Q: The target is a pyridoxamine 5'-phosphate oxidase from Nocardioides, or possibly one domain of it: MDSTRGGGRLAELRPYDCWALLAGVQVGRVAWCRPEGPSVVPVNLALVSGALWFRTTLGSALVRECRGQRVAIEVDQVDIPTRSGWSVVVHGVAQVIEDDDVPESLHVLEVWPAGDRTAYVKVEPVDVSGRRLQGAPTG

The starting design is a 74-residue minibinder: MSLAEAFERLIDRLRREGATEEEIREVFKNNKRLFKQFLEEAEDEEDAKRPVNSMAKIALNEIAFLRAERRRRQ

Co-folded model of the target and the binder:
């Protein structure tokens, strides 16, 4: 029996598919726990050397609070007309990385918005999961 | 498919895409553990085509970063 009931098919992605999708994106969302509850912000994201990296404003709440903390990174792509797309979530441990330890290839990573001083955050993955929704044929 | 065969297919693909030997070496240095994980994950598959495709996307993405940094320095 088909596991889908509506006009589309939902499938779980294999981890290596999730990693490939992450390699093709420039923006993600980082979620972390604050005392008042979870917070989520968009970041410029890069997959390099098996870890997820982002660059953000030094002194931000995200930088201060994510050190050594488990965080989640979510990336998706959705096509509204066809009701299709995919999402990937990575759970990992975040570390603020000293400039000397940042891979040189990441020096081009952009920051939104432009600011004075920035910090690099490395998220070491613990697990990855994802889903793909294929829209129903039109007709 | 063996690890060596999968990596040879990846290397051949990267060469066809225009990667230099130095770029290929750097990608493998940085991602060997992840690439081995992909192949272990796919052990029950008859062909390593899918995980090799995923490795190629990751490799080409990292090469793009290497090239962008090279341009920034010039």
């Amino acid at each position: 029996m088909d596991s889908t009931r509506g006009g589309g098919r939902l499938a779980e992605l294999r981890p290596y598919d999730c990693w490939a999708l992450l390699a093709g994106v420039q923006v993600g969302r980082v979620a972390w726990c604050r005392p008042e509850g979870p917070s989520v912000v968009p970041v410029n994201l890069a997959l390099v050397s098996g870890a997820l990296w982002f660059r953000t404003t030094l002194g931000s709440a995200l930088v201060r609070e994510c050190r050594g903390q488990r965080v989640a990174i979510e990336v998706d792509q959705v096509d509204i007309p066809t009701r299709s797309g995919w999402s990937v979530v990575v759970h990992g441990v975040a570390q603020v990385i000293e400039d000397d330890d940042v891979p040189e290839s990441l020096h081009v990573l952009e920051v939104w918005p432009a600011g004075d001083r920035t910090a690099y955050v490395k998220v070491e993955p613990v697990d990855v999961s994802g889903r793909r929704l294929q829209g129903a044929p039109t007709g | 498919m063996s690890l060596a065969e999968a990596f040879e297919r990846l290397i051949d693909r990267l060469r066809r895409e225009g990667a230099t030997e130095e770029e290929i070496r750097e990608v493998f240095k940085n991602n060997k553990r992840l690439f081995k994980q992909f192949l272990e994950e796919a052990e029950d598959e008859e062909d390593a085509k899918r995980p090799v495709n995923s490795m190629a996307k990751i490799a080409l993405n990292e090469i793009a970063f290497l090239r962008a940094e090279r341009r920034r320095r010039q």

Where do they meet?

A: Binder helices 2 and 3 and the loop between them cover target R14 to G24, A46 to G50, and E104 to V108. All structures here are modeled, so every effect on binding is a prediction, not a measurement. Each mutant adds swaps to the baseline, the best binder so far.

Q: What happens with R50Y, I58S, F65L and R72Q?

A: The mutant ranks far worse, with no reliable placement on the target. The original side chains touch target Y16, D17, W19 and V108, among others, but which swap matters is unclear.

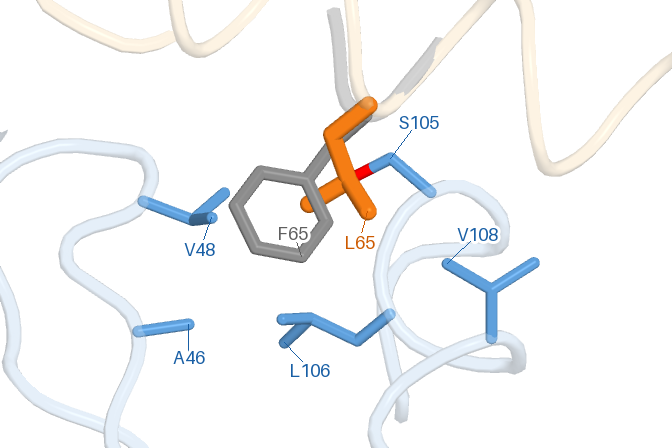
F65L, laid onto the earlier pose near target A46, S105 and V108, with the old side chain gray, the new orange and target residues blue. Each close-up shows one of several predicted models, with close polar atoms joined by dashes; only those that persist from model to model count as bonds in the text.

Q: And D47E, A48R and F65L?

A: It ranks worse. Binder L65 only grazes target A46, S105 and V108, where phenylalanine sits snugly. The new loop residues add little, and binder E45 loses its salt bridge to target R14.

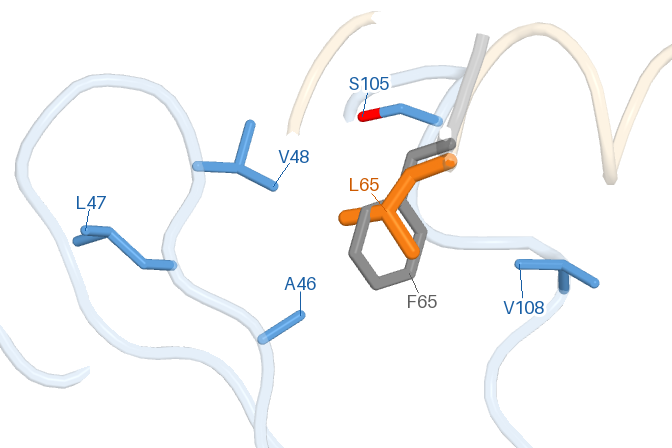
F65L beside target A46, V48 and V108.

Q: How about E45T, L66R and R72L?

A: This one is inferior by the score. Binder R66 gains a hydrogen bond to target S49, but L72 leaves target V108. Uncharged threonine gives up glutamate's bonds to target R14 and Y16.

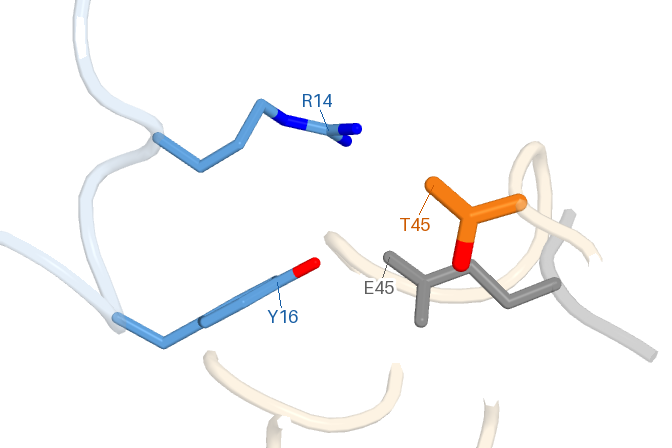
E45T near target R14 and Y16.

Q: What of K32P, E41D, F65L and L66M?

A: They rank far worse, and no dependable pose emerges. Binder position 32 has no steady target contact, but proline there may disrupt helix 2.

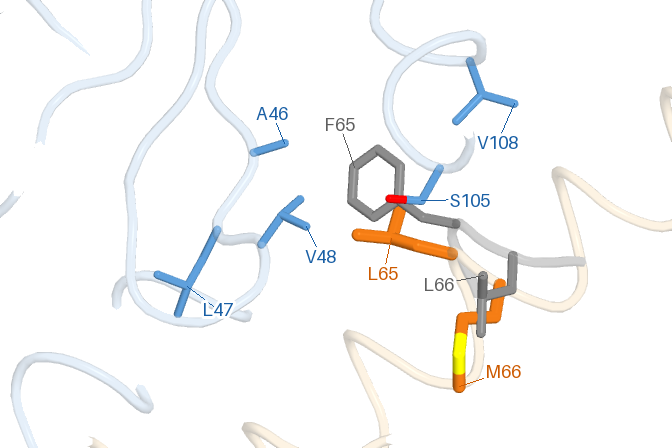
F65L and L66M near target V48, S105 and V108.

Q: Q37M, F38M, R50I and S54F?

A: The mutant is far inferior by the score, and the binder shifts. Its F54 meets target W19, A20 and A23 but lacks serine's hydrogen bond to the target Y16 backbone. Binder M38 leaves that tyrosine, and I50 cannot pair with target D17.

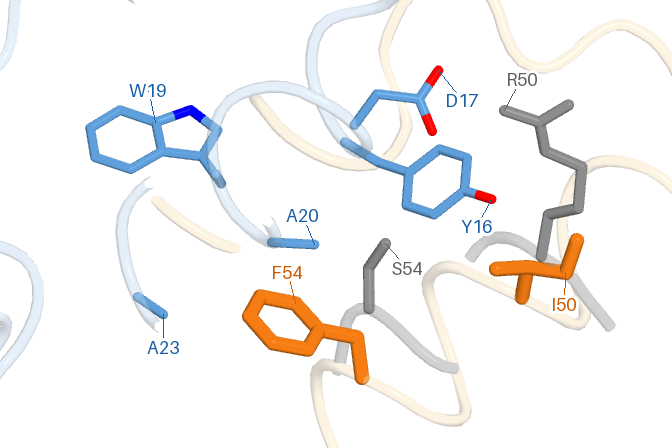
S54F and R50I by target Y16, D17 and W19.

Q: How do N30K, E41S, F65L and R72M fare?

A: They rank far worse. On binder helix 2, S41 still touches target P15 but loses R14 and Y16. Binder K30 and L65 make only light contact, while M72 stays against target V108.

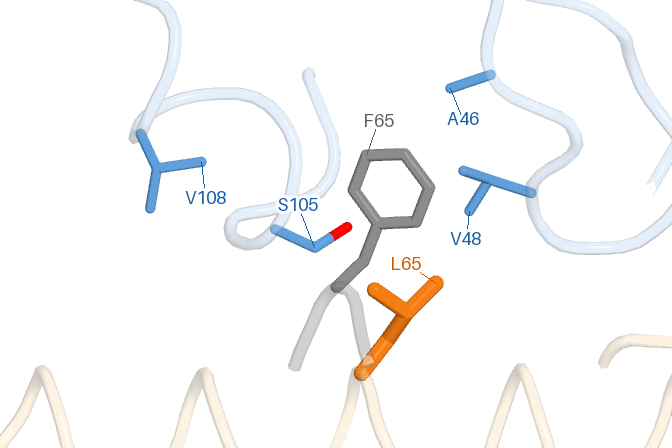
F65L facing target V48 and S105.

Q: And L3T, N30G and D47E?

A: The ranking is about level, so the baseline stays. Binder G30 merely brushes target S49. Binder E45 and R50 lose their salt bridges, but E47 picks up target R14, which may compensate.

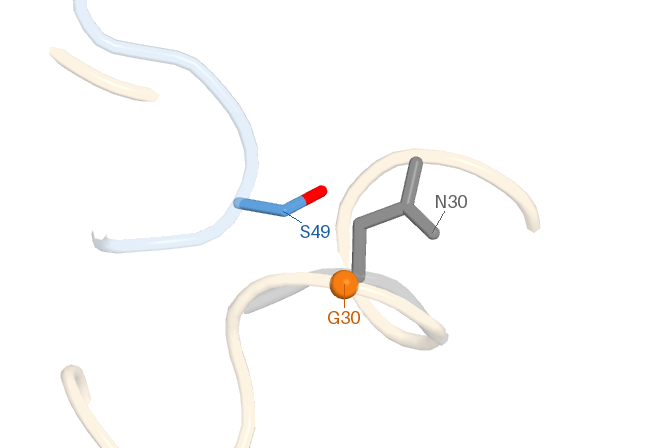
N30G next to target S49.

Q: What about D44W, I58L, N61W and R73N?

A: The result ranks far worse. Binder L58 and W61 keep their partners, but the swaps at 44 and 73 remove salt bridges to target R14 and E104. Binder R72 takes over E104, evidently without rescuing the design.

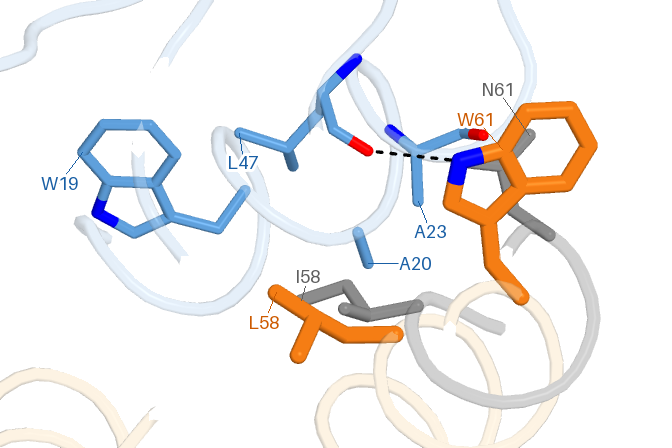
N61W and I58L near target W19, A23 and L47.

Q: E41Q, S54F and R72Y?

A: By the score they are far inferior, with no trustworthy pose. One possibility is that phenylalanine is too bulky where binder S54 meets the target Y16 backbone.

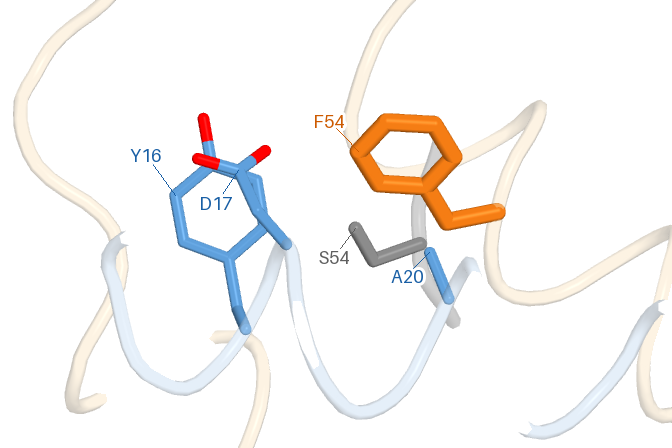
S54F beside target Y16, D17 and A20.

Q: What comes of N30A, F38Y, R50M and I58N?

A: This also ranks far worse and cannot be placed reliably. Binder positions 38 and 58 become more polar beside target W19, which may suit its ring poorly, and 50 loses its charge.

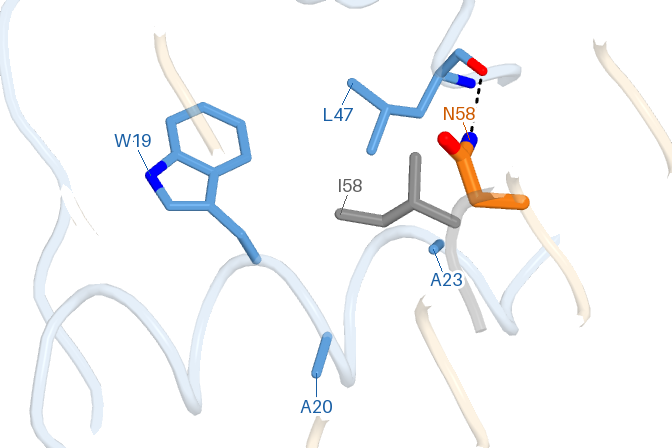
I58N near target W19 and L47.

Q: And L34I, D44L and F65W?

A: The mutant ranks worse. Binder W65 additionally reaches target V48 and L106, and I34 keeps target W19. However, binder L44 drops the bridge to target R14, and F38 comes away from target Y16 and W19.

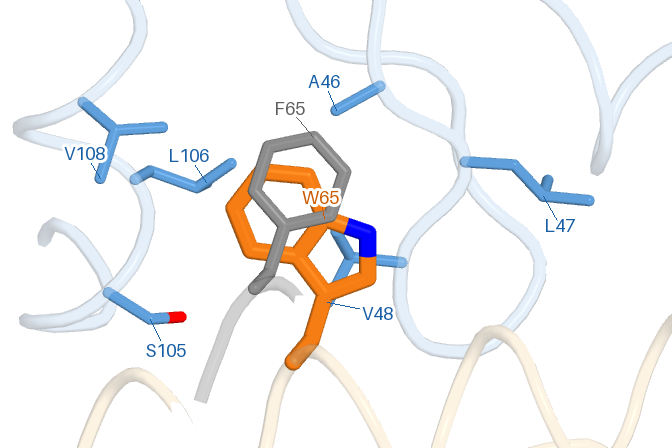
F65W among target A46, V48, L106 and V108.

Q: How about F28V, A56V and L66I?

A: These rank better, and all three enter the baseline. Binder positions 28 and 56 have no steady target contact, and 66 skims target S105 as before. Binder I58 gains target A20 while E41 loses target Y16. The contacts don't explain the gain; packing within the binder might.

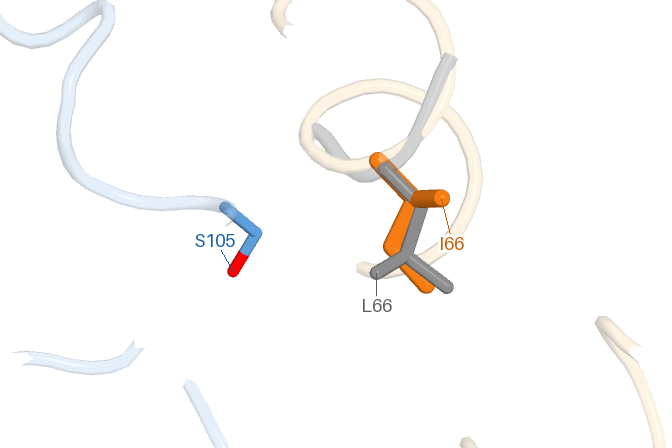
L66I near target S105.

Q: What do E41D, E45D, I66Q and A68E do?

A: The ranking hardly moves, and they are not kept. Binder D41 holds target R14 and P15, and D45 still bonds to target R14 and Y16, suggesting that shorter acids suffice. Binder 66 and 68 keep their contacts.

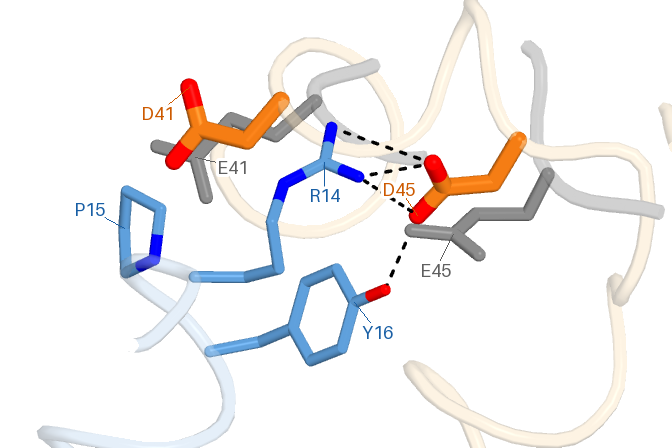
E45D and E41D by target R14, P15 and Y16.

Q: F38Y, E45Y, R50M and A68V?

A: The combination is far inferior by the score. Binder Y38 and V68 keep their partners, but Y45 disengages and M50 loses target D17. The two missing salt bridges are a plausible cause.

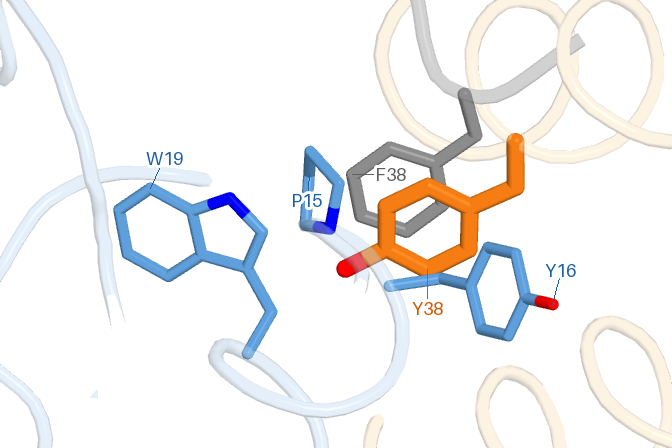
F38Y against target Y16 and W19.

Q: And N30G, E41D, I58V and F65L?

A: This mutant ranks better and becomes the baseline. Binder D41 keeps target R14 and P15, and V58 keeps target W19 and L47. Binder G30 and L65 touch lightly, while N31 and L34 settle against target S49 and G50. Smaller side chains may let the helices seat better, though no swap is isolated.

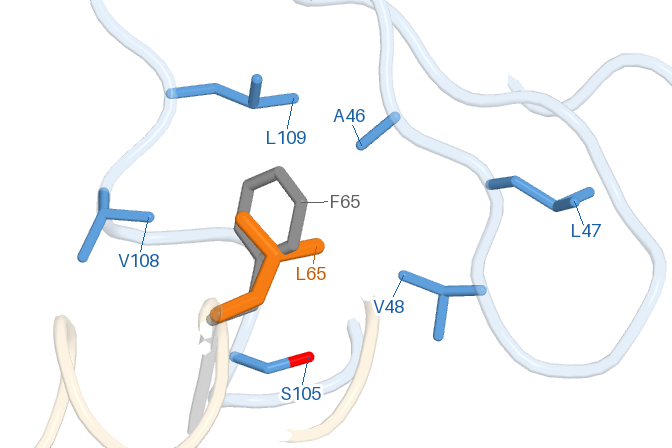
F65L near target A46, L47, V48 and V108.

Q: What about F38W, D44S, L65F and A68Y?

A: It ranks far worse. Binder F65 and Y68 press more firmly on target V108, and W38 keeps target Y16 and W19. Yet binder S44 loses target R14 and E45 loses target Y16, so a loosened loop may outweigh the added packing.

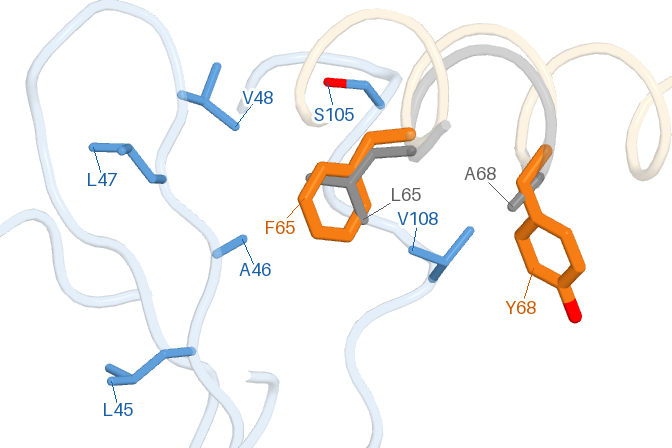
L65F and A68Y by target A46, S105 and V108.

Q: N31R, D41W, E45L and L65Y?

A: The score puts this far below the baseline. Binder W41 covers target P15, Y16 and W19, and Y65 lies against target A46, V48 and S105. But binder positions 41 and 45 lose their bonds to target R14, and 31 its hydrogen bond to target G50.

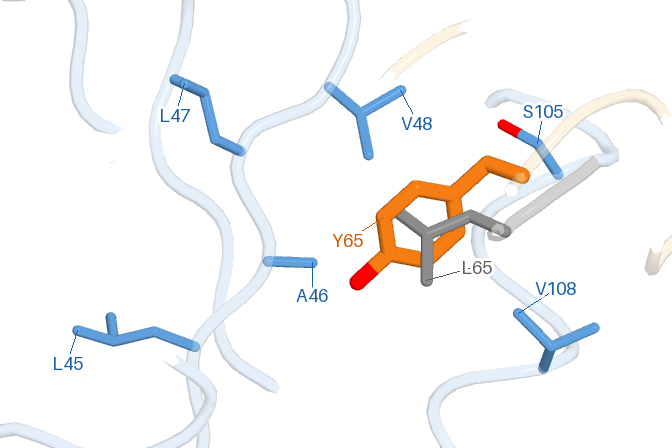
L65Y near target A46, V48 and S105.

Q: How do E45Y, V58M and R72L fare?

A: They rank worse. Binder M58 adds target A23, while L72 slackens on target V108. Binder Y45 rests against target R14 without a charge to pair, and D44 loses that bridge too, although binder D47 gains one.

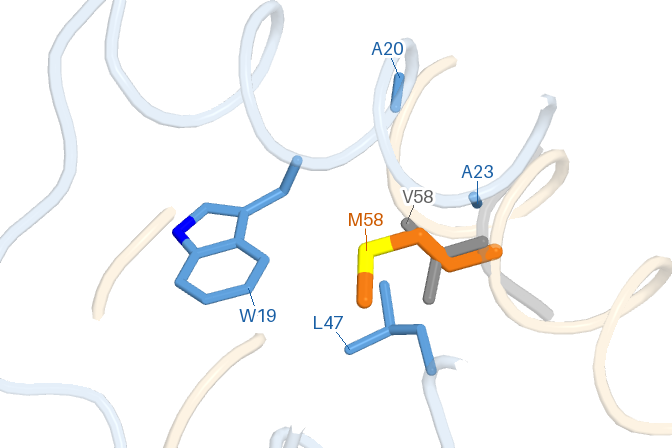
V58M among target W19, A23 and L47.

Q: And E45Q, S54F, N61R and R73N?

A: The mutant is far inferior by the score. Binder Q45 and N73 abandon target R14 and E104, while R61 hydrogen-bonds to the target A23 backbone. Binder F54 touches more residues, but P51, K57 and V58 lose contact, as if its ring props the helix away.

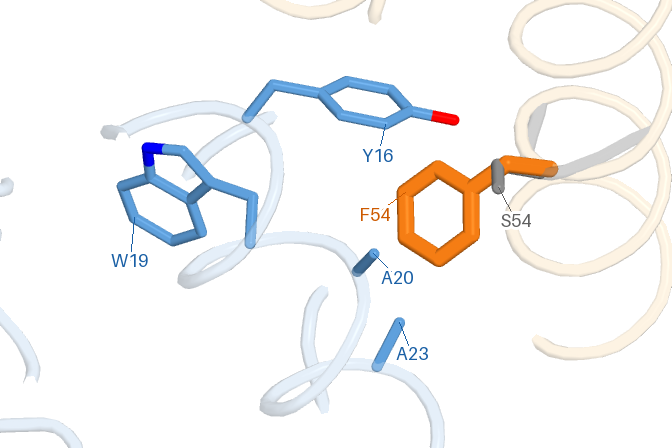
S54F by target Y16, W19, A20 and A23, with the old binder laid onto the new pose.

Q: Which design is best overall?

A: It carries F28V, N30G, E41D, A56V, I58V, F65L and L66I, and ranks far better than the start, with a confidently predicted interface. Its sequence is: MSLAEAFERLIDRLRREGATEEEIREVVKGNKRLFKQFLEDAEDEEDAKRPVNSMVKVALNEIALIRAERRRRQ

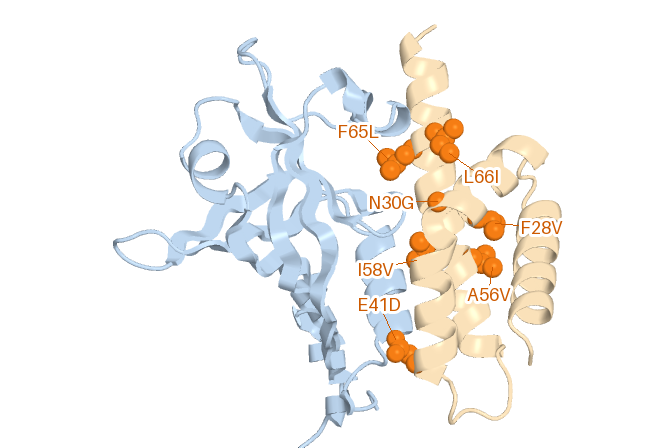
The final complex, target pale blue and binder pale orange, with side chains that differ from the start as orange spheres.

Q: What does this target want from a binder?

A: Swaps always come in groups, so each preference is an inference. The predictions favor acids at binder 44 and 45 for target R14, and arginines at 50, 72 and 73 for target D17, V108 and E104. Around target Y16 and W19, they favor leucine at binder 34, phenylalanine at 38, a small hydrogen-bonding serine at 54, and valine or isoleucine at 58. Binder N31, N61 and E62 supply polar side chains along target G50, A23 and S49.

Glycine at 30, aspartate at 41 and leucine at 65 work together, although L65 also appears in several poorer mutants. The predictions argue against neutralizing the salt bridges, putting proline in helix 2, or adding large rings at 41, 54 or 61: touching more of the target does not by itself improve the ranking.